Biochemist: The chemical problem here is a mixed surface. One part of the target is charged, with Glu102, Arg105 and Lys106 on a helix and Arg68 and Glu70 on a strand. Beside it lies a less polar patch around Phe74, Pro83, Val92 and Pro94. A binder has to pair those charges and also cover the patch. The target is a DsrE family protein from Desulfovibrio: MADALCLHIDANDPARLRLALKNARNYLTVVGEAPVTLLANGPAVNLFTAPNPELEAMAAELTGKGVRIELCQFALNEHKITPEQLWSCCTVVPAGMGALVEMQRKGYAYVKP
The starting antibody Fv, heavy chain then light: VH: QVQLVQSGAEVKKPGSSVKVSCKASGGSISRHMLSWVRQAPGQGLEWMGWIISVYGITNYAQKFQGRVIITADESSNTAYMELNSLKSEDTAVYYCAKDIDLDPYSYFRVDSFALGIWGQGTMVTVSS VL: DIVLTQTPLSLPVSLGDQASISCRSSQSYSNPPARKLFHWYLQKPGQSPKLLIYKASNRASGVPDRFSGSGSGTDFTLKISRVEAEDLGVYFCSQINFNFQFTFGAGTKLELK

Here is the predicted structure of the unmutated complex.
């Protein structure tokens, strides 16, 4: 299994999310199979409550291939987002920065598109 | 192999507070979810809250919000649960329990948390 | 909030019987699937609870293969193929939600007739 990859977004900007999803797809195309996580904190968590058929389809494709899309619970609380409002492909972590640190301790490469 | 050893039984009066300790050996608990679960006599299990102490993150069940304080001391590898404004209904055995981390590539994921290691329990009796 | 409904609450058996315990969750999740958030614990008389089955179907270390767990969506089942005396006690189902809060079922007491 190839090296694990962490993609981190924090801006409420659909272009950043699109780029992160393309990066994940391209990485898996090159290496075949690897642990890949897209982590969103800050304002980026809002992207996952808004209808966006193109990005939802890309996200669903990638999570179907084992990519994890994880949102920071502190950010969700700050933005008053409940888990029921998220795209079905999303999951959560208790704190995004804690998850980022732990992933790096476990050898994930860190990329912020 | 981590082991959790809790402080001894306590008898308390209504309105007072109790602070139960949970000391770990065989590994650090600071980067793990450490939960507190209680069981009233003849009753089921009731989750109270958890701490991930390296990041200062706590989460409390709504029922205990405002009365429970979960802390940890990294230097002594010990977690604490303090329950305030005790009532007779708080008579229970209090357990600490640590998650079992079986996923080498993810930490603190919602699907990584099972309570795999339990302390022996601490009986707290609240009576006048 | 998750509500876990265990049935039955009391299960009288003879040694050697097959036993089956059900747990229904009020919540279903698709990613990760609800079964990955779902666990079984056994509390033998006078002892602390112990993890028995994690992620719906995985036996914890030291758990005999006569124990099996299954289920998906909202419906989960624990089976014991041949009950032995050491299996007596109270079985609790448990699930964690996306706010990282645990819920336990009310328990099923497995006891001799």
């Amino acid at each position: 299994m190839a090296d694990a990859l962490c993609l981190h977004i924090d801006a409420n900007d659909p272009a950043r999310l699109r780029l992160a999803l393309k990066n994940a797809r391209n990485y898996l195309t090159v290496v075949g199979e690897a642990p890949v996580t897209l982590l969103a904190n800050g304002p980026a968590v809002n992207l996952f409550t808004a209808p966006n058929p193109e990005l939802e389809a890309m996200a669903a494709e990638l999570t179907g291939k084992g990519v994890r899309i994880e949102l920071c619970q502190f950010a969700l609380n700050e933005h008053k987002i409940t888990p029921e409002q998220l795209w079905s492909c999303c999951t959560v972590v208790p704190a995004g920065m804690g998850a980022l640190v732990e992933m790096q301790r476990k050898g994930y490469a860190y990329v912020k598109p | 192999q981590v082991q959790l050893v809790q402080s001894g039984a306590e008898v308390k009066k209504p309105g007072s507070s109790v602070k139960v300790s949970c000391k770990a050996s065989g590994g650090s608990i600071s980067r793990h979810m450490l939960s507190w679960v209680r069981q009233a006599p003849g009753q089921g299990l009731e989750w109270m809250g958890w701490i991930i102490s390296v990041y200062g993150i706590t989460n409390y069940a709504q029922k205990f919000q405002g009365r429970v304080i979960i802390t940890a001391d990294e230097s002594s590898n010990t977690a604490y649960m303090e329950l305030n404004s005790l009532k007779s209904e708080d008579t229970a055995v209090y357990y600490c329990a640590k998650d079992i981390d079986l996923d080498p590539y993810s930490y603190f994921r919602v699907d990584s948390f099972a309570l795999g290691i339990w302390g022996q329990g601490t009986m707290v009796t609240v009576s006048s | 909030d998750i509500v876990l409904t265990q049935t039955p609450l009391s299960l009288p058996v003879s040694l050697g019987d097959q036993a089956s315990i059900s747990c229904r969750s009020s919540q279903s999740y698709s990613n990760p699937p609800a079964r990955k958030l779902f666990h079984w614990y056994l509390q033998k008389p006078g002892q602390s609870p112990k993890l028995l089955i994690y992620k719906a179907s995985n036996r914890a270390s030291g758990v005999p293969d006569r124990f099996s767990g299954s289920g998906s969506g909202t419906d989960f089942t624990l089976k014991i193929s041949r009950v032995e005396a050491e299996d007596l006690g109270v079985y609790f189902c448990s699930q964690i939600n996306f706010n990282f809060q645990f819920t336990f079922g009310a328990g099923t007491k497995l006891e001799l007739k």

Structural biologist: Everything we discuss, poses and binding effects alike, is computed; nothing has been measured. Numbering runs straight along each chain, not by an antibody scheme. In the starting model, heavy Arg31 forms a salt bridge with Glu102, heavy Asp101 with Lys106, and heavy Asp111 with Arg68. Heavy Tyr105 and Phe108 and light Phe98 and Phe100 supply much of the packing.

Biochemist: Does heavy Tyr55→Lys/Ile57→Leu with light Phe98→Tyr make this binder a better binder?

Structural biologist: No, a much worse one, by prediction. In the baseline, Tyr55 packs on Gly98, Val101 and Glu102 and hydrogen-bonds to Glu102, while light Phe98 covers Pro83, Thr91 and Val92. Ile57 only grazes Phe74 and Ala95. The candidate has no reliable modelled pose, so its new contacts can't be read. One possible factor is that lysine lacks tyrosine's aromatic ring. The baseline stays.

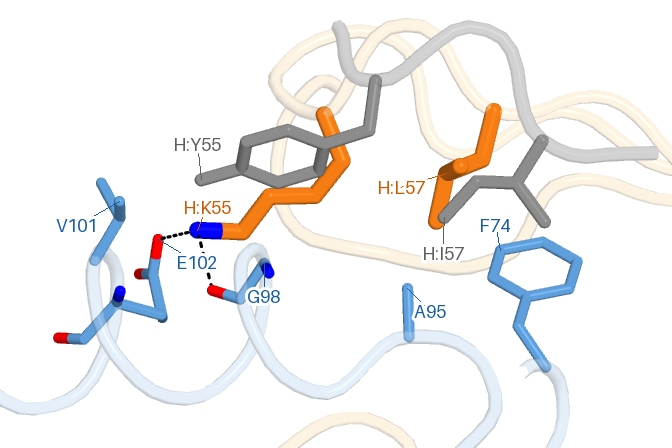
Heavy Tyr55→Lys and Ile57→Leu, with the old side chains in gray, the new ones in orange and target residues including Gly98, Val101 and Glu102 in blue. In every panel, a dashed line is a polar contact in that particular model; the description keeps to bonds found in a majority of the models.

Biochemist: What's heavy Tyr55→His/Arg109→Ile with light Phe98→Ile likely to do to binding?

Structural biologist: Diminish it strongly, according to the predictions. Heavy Arg109 starts out packed on Arg68, a like charge, while forming a salt bridge with Glu70. Isoleucine has no charge to offer Glu70, which may contribute. Again the pose is too uncertain to show what replaces the old contacts, and three mutations share the result. The baseline is unchanged.

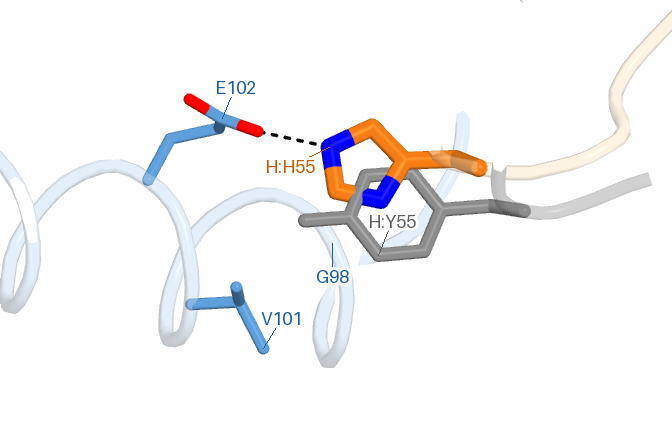
Heavy Tyr55→His beside target Gly98, Val101 and Glu102.

Biochemist: If heavy Ala114→Ile with light Phe98→Leu/Phe100→Leu were adopted, would it be worth keeping for binding purposes?

Structural biologist: Yes, predicted binding improves with it. Light Leu98 keeps Pro83 but gives up Thr91 and Val92; light Leu100 keeps Val92 and Pro94 but gives up Val93. Heavy Ile52 and Phe113 now pack on Pro94, and light Asn99 on Pro83. Heavy residue 114 has no steady target contact before or after. Leucine probably suits this patch because it stays apolar while being smaller, though the mutations aren't separated. All three join the baseline.

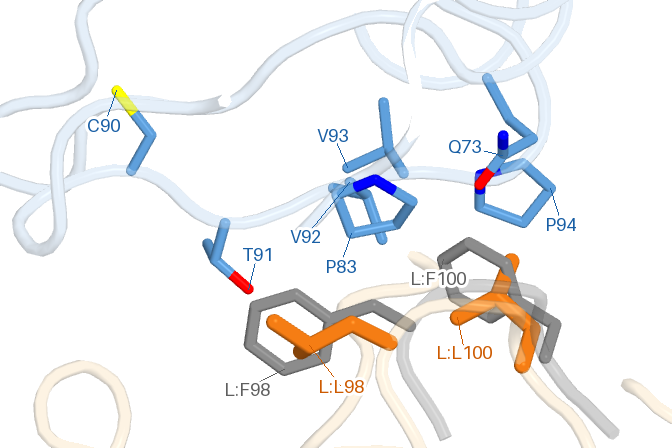
Light Phe98→Leu and Phe100→Leu near target Pro83, Val92, Val93 and Pro94.

Biochemist: What's the verdict on heavy Arg31→Tyr, alone?

Structural biologist: Unfavourable, with much weaker predicted binding. Arg31 pairs with Glu102 and packs on Arg105 despite the like charge. Tyr31 packs on both residues but can't form the salt bridge, and heavy Tyr55 loses its packing and hydrogen bond to Glu102. The missing positive charge is the likely reason. Arg31 stays in the baseline.

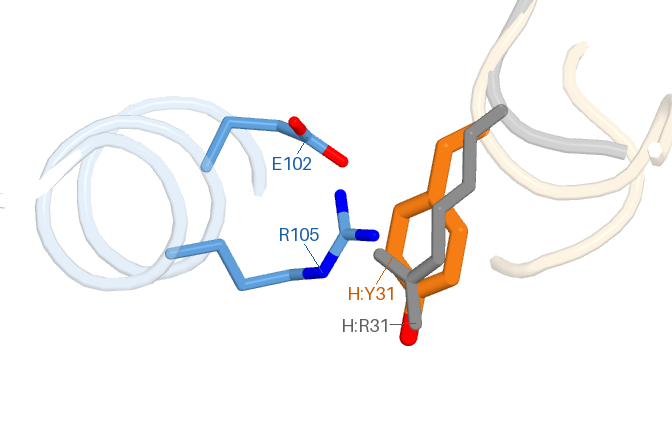
Heavy Arg31→Tyr beside target Glu102 and Arg105.

Biochemist: Does heavy Tyr55→Asn/Tyr107→Trp/Phe113→Leu make it a better binder?

Structural biologist: No, the prediction is a far worse one. Baseline Tyr107 hydrogen-bonds to Thr37 and Glu70 and packs on both, as well as on Ala99, Met103 and Tyr108. Phe113 packs on Pro94. The candidate's pose isn't dependable, so the replacements' contacts are unknown. Tryptophan is bulkier and lacks tyrosine's hydroxyl, which may matter, but the three effects can't be split. The baseline holds.

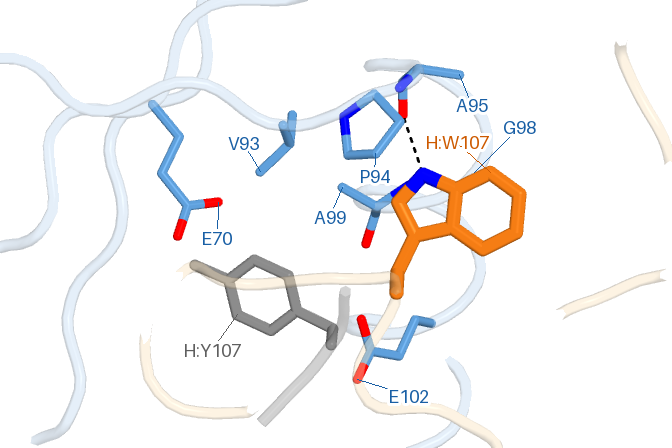
Heavy Tyr107→Trp, with target residues including Glu70, Val93, Ala99 and Glu102.

Biochemist: What's heavy Tyr55→Arg, by itself, likely to do to binding?

Structural biologist: Diminish it greatly, the model suggests. Yet Arg55 gains a salt bridge with Glu102, a side-chain hydrogen bond to the backbone of Gly98, and packing on Gly98 and Val101. Heavy Tyr107 also picks up Glu102, while light Leu100 loses Val92. These contacts don't explain so large a drop. They do show that an added salt bridge is no guarantee of gain. Tyr55 remains.

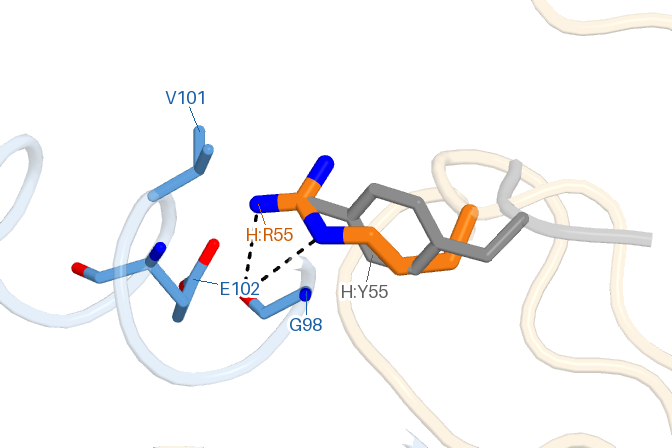
Heavy Tyr55→Arg beside target Gly98, Val101 and Glu102.

Biochemist: If heavy Ile57→Tyr/Tyr105→Gly/Arg109→Tyr were adopted, would it be worth keeping?

Structural biologist: No, binding is predicted to decline with it. Tyr57 packs on Ala95 as well as Phe74, and Tyr109 keeps Arg68 and Glu70 while adding a hydrogen bond to Tyr108. Gly105, however, loses Tyr105's packing on Ala4, Pro35 and Tyr108 and its backbone hydrogen bond to Tyr108. Heavy Tyr107 loses its hydrogen bonds to Thr37 and Glu70. Glycine's lack of a side chain is a plausible cause, though not an isolated one. The baseline stands.

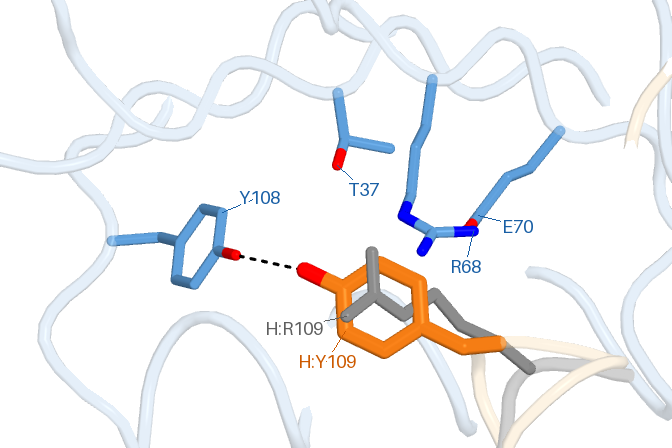
Heavy Arg109→Tyr among target Thr37, Arg68, Glu70 and Tyr108.

Biochemist: What's the verdict on heavy Ile57→Thr/Leu102→Ile with light Ala60→Leu?

Structural biologist: Unfavourable: predicted binding is far weaker. Thr57 still packs on Phe74, and the other two positions have no steady target contact in either version. Nearby, heavy Tyr55 trades its packing on Glu102 for a side-chain hydrogen bond to the Gly98 backbone, and light Leu100 loses Val92. Those shifts don't account for the size of the loss. None of the three is carried forward.

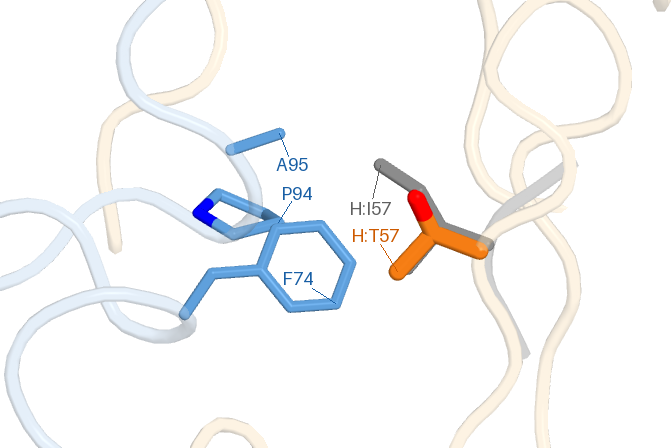
Heavy Ile57→Thr near target Phe74, Pro94 and Ala95.

Biochemist: Does heavy Arg31→Trp with light Asn31→Leu/Leu100→Tyr make a better binder?

Structural biologist: No, a far worse one is expected. The baseline has heavy Arg31 on Glu102, light Asn31 hydrogen-bonding through its side chain to the Cys89 backbone, and light Leu100 on Val92 and Pro94. No trustworthy pose emerges for the candidate. Tryptophan can't replace arginine's charge and leucine can't replace asparagine's side-chain hydrogen bond, so either could contribute. The baseline is kept.

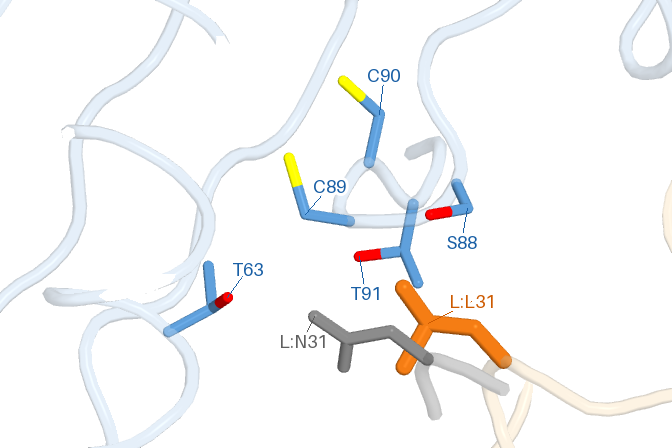
Light Asn31→Leu, with target residues including Ser88, Cys89 and Cys90.

Biochemist: What's heavy Phe108→Val likely to do to binding?

Structural biologist: Diminish it, in the predictions. Phe108 packs on Pro94 and Glu102; Val108 reaches only Pro94. Heavy Tyr55 also stops packing on Glu102, though its side chain gains a hydrogen bond to the Gly98 backbone. As this is a single mutation, the loss belongs to it, and valine's smaller size is the likely reason. Phe108 stays.

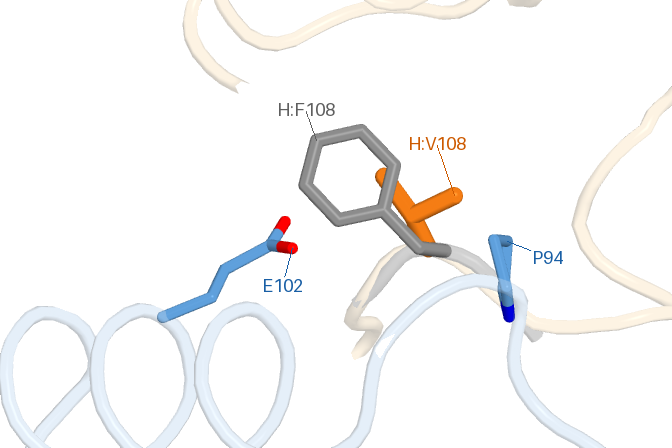
Heavy Phe108→Val beside target Pro94 and Glu102.

Biochemist: If light Ala34→Arg were adopted, would it be worth keeping?

Structural biologist: Yes, predicted binding improves with it. Ala34 has no steady target contact, whereas Arg34's side chain hydrogen-bonds to the Ser88 backbone. That new polar contact may help. The rest is mixed: heavy Phe108 gains Gly98 and heavy Val110 gains Thr91, but heavy Asp101 loses its salt bridge with Lys106, and heavy Tyr107 loses its hydrogen bond to Thr37. Arg34 enters the baseline.

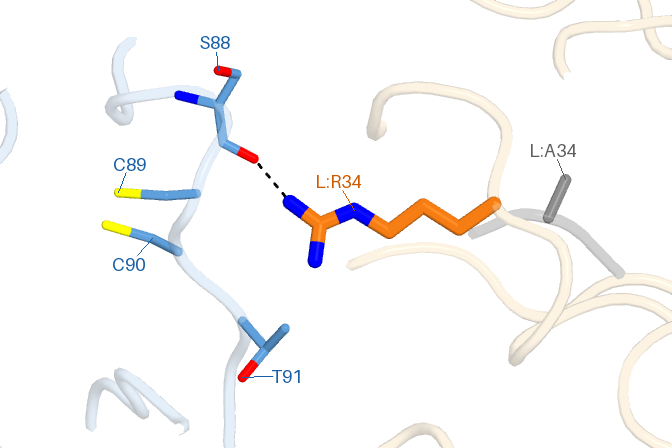
Light Ala34→Arg near target Ser88, Cys89, Cys90 and Thr91.

Biochemist: What's the verdict on heavy His32→Ser with light Pro33→Ile/Gln101→Thr?

Structural biologist: Neutral; predicted binding is about the same. Light Ile33 gains packing on Thr91, and the other two mutated positions touch nothing steadily. The Asp101 salt bridge with Lys106 returns, but light Arg34 loses its hydrogen bond to Ser88 and heavy Phe108 loses Gly98. Gains and losses may simply offset. The baseline isn't changed.

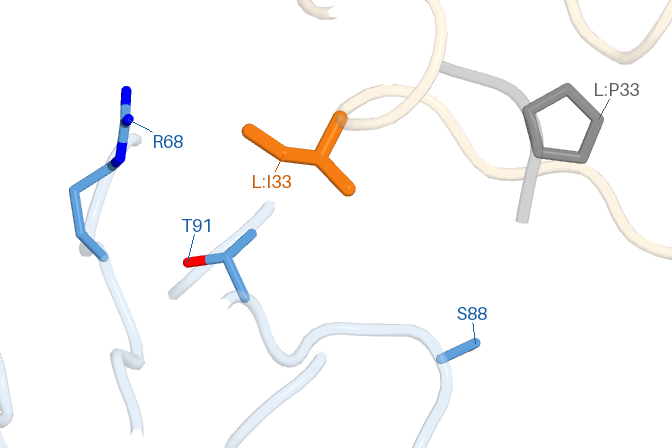
Light Pro33→Ile with target Arg68, Ser88 and Thr91, the old binder laid onto the new pose.

Biochemist: Does heavy Trp50→Leu/Ser106→His with light Asn99→Gly make it a better binder?

Structural biologist: No, a much worse one on prediction. Heavy Trp50 packs on Pro94, and Leu50 has no steady contact. His106 gains a backbone hydrogen bond to Lys106, while light Gly99 loses the firm packing on Pro83. Losing the broad aromatic ring at Pro94 is a reasonable suspect, but the mutations come together. The baseline remains.

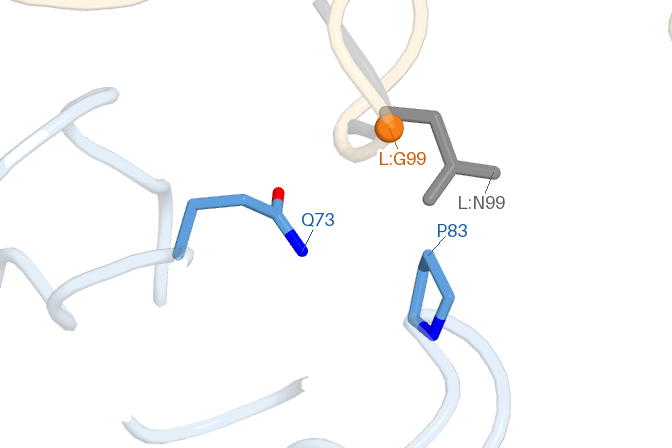
Light Asn99→Gly beside target Gln73 and Pro83.

Biochemist: What's heavy Ser112→Asp with light Pro33→Ile/Asn99→Ser likely to do to binding?

Structural biologist: Enhance it, and by a large predicted margin. Light Ile33 packs on Arg68 and Thr91, where Pro33 has no steady contact. Light Ser99 touches Gln73 and Pro83 only weakly, and heavy Asp112 has no steady contact. Elsewhere, heavy Ser106 and Tyr107 gain hydrogen bonds to Lys106 and Thr37, while heavy Arg109 loses its salt bridge with Glu70. Ile33's added apolar surface may help, but it was also in the neutral candidate, so it can't take the credit alone. All three are carried forward.

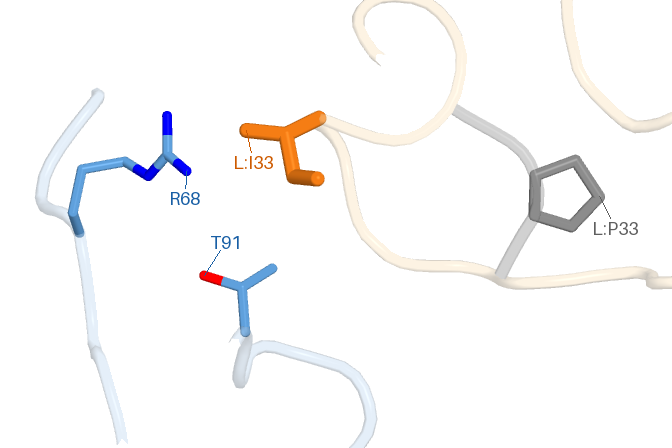
Light Pro33→Ile with target Arg68 and Thr91, the old binder laid onto the new pose.

Biochemist: If heavy Arg31→Glu/Tyr107→Thr with light Ser99→Thr were adopted, would it be worth keeping?

Structural biologist: No, predicted binding declines sharply. Glu31 pairs with Arg105 instead of Glu102. Thr107 packs on Glu102 and Met103 but loses Tyr107's hydrogen bonds to Thr37 and Glu70. Light Thr99 does pack on Pro83, and heavy Arg109 regains Glu70, yet heavy Trp50 loses Pro94 and heavy Tyr55 loses Glu102. Placing a negative charge near Glu102 probably hurts, though the shares can't be separated. The baseline stays.

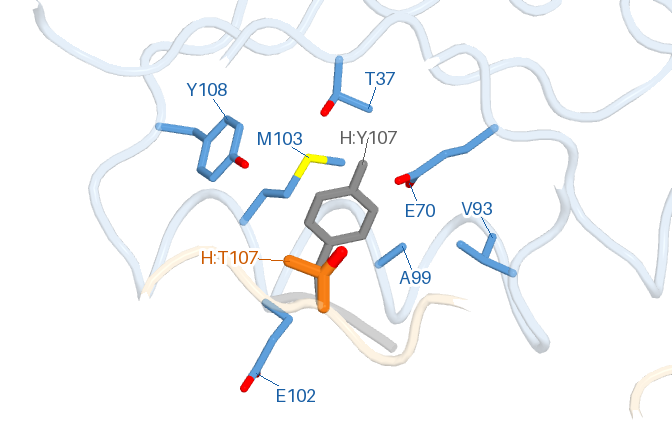
Heavy Tyr107→Thr, with target residues including Thr37, Glu70, Met103 and Tyr108.

Biochemist: Which design is the overall best, then?

Structural biologist: The baseline as it now stands, predicted to bind far better than the start. It carries heavy Ser112→Asp/Ala114→Ile and light Pro33→Ile/Ala34→Arg/Phe98→Leu/Asn99→Ser/Phe100→Leu. Heavy chain then light: VH: QVQLVQSGAEVKKPGSSVKVSCKASGGSISRHMLSWVRQAPGQGLEWMGWIISVYGITNYAQKFQGRVIITADESSNTAYMELNSLKSEDTAVYYCAKDIDLDPYSYFRVDDFILGIWGQGTMVTVSS VL: DIVLTQTPLSLPVSLGDQASISCRSSQSYSNPIRRKLFHWYLQKPGQSPKLLIYKASNRASGVPDRFSGSGSGTDFTLKISRVEAEDLGVYFCSQINLSLQFTFGAGTKLELK

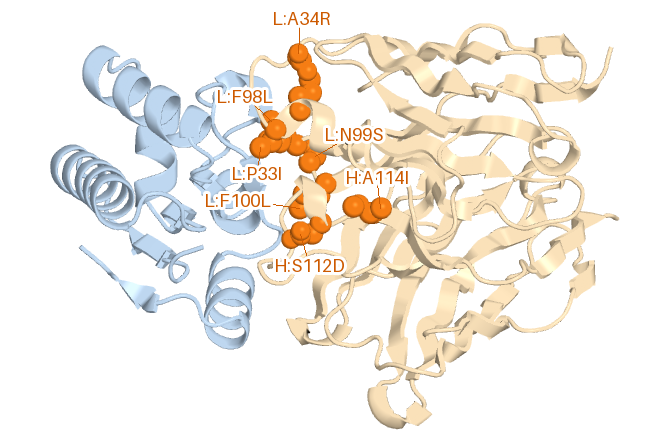
The whole final complex, with the target in pale blue, the binder in pale orange and the side chains that differ from the start as orange spheres.

Biochemist: So what does this target want from a binder?

Structural biologist: On the heavy chain, the predictions favor a positive charge at position 31, facing Glu102: tyrosine alone fails there, and tryptophan and glutamate fail in combinations. They favor tyrosine at 55, where arginine alone fails despite its salt bridge, and lysine, histidine and asparagine fail in company. Large aromatics look best at 108, against Pro94 and Glu102, and probably at 50, against Pro94. Tyrosine at 107 appears valuable for both packing and hydrogen bonds to Thr37 and Glu70, and tyrosine at 105 for covering Ala4, Pro35 and Tyr108, but those replacements were never tested alone.

Biochemist: And the light chain?

Structural biologist: Leucines at 98 and 100 are favored as a pair against Pro83, Thr91, Val92 and Pro94. Arginine at 34 helps on its own, although its hydrogen bond to Ser88 isn't among the final model's contacts. Asparagine at 31 is worth keeping for its hydrogen bonds around Cys89. Isoleucine at 33 and serine at 99 belong to the best combination, with their separate shares unknown. What to avoid is swapping out heavy Arg31 or Tyr55, shrinking heavy Phe108, or trusting a new salt bridge to make up for what is lost.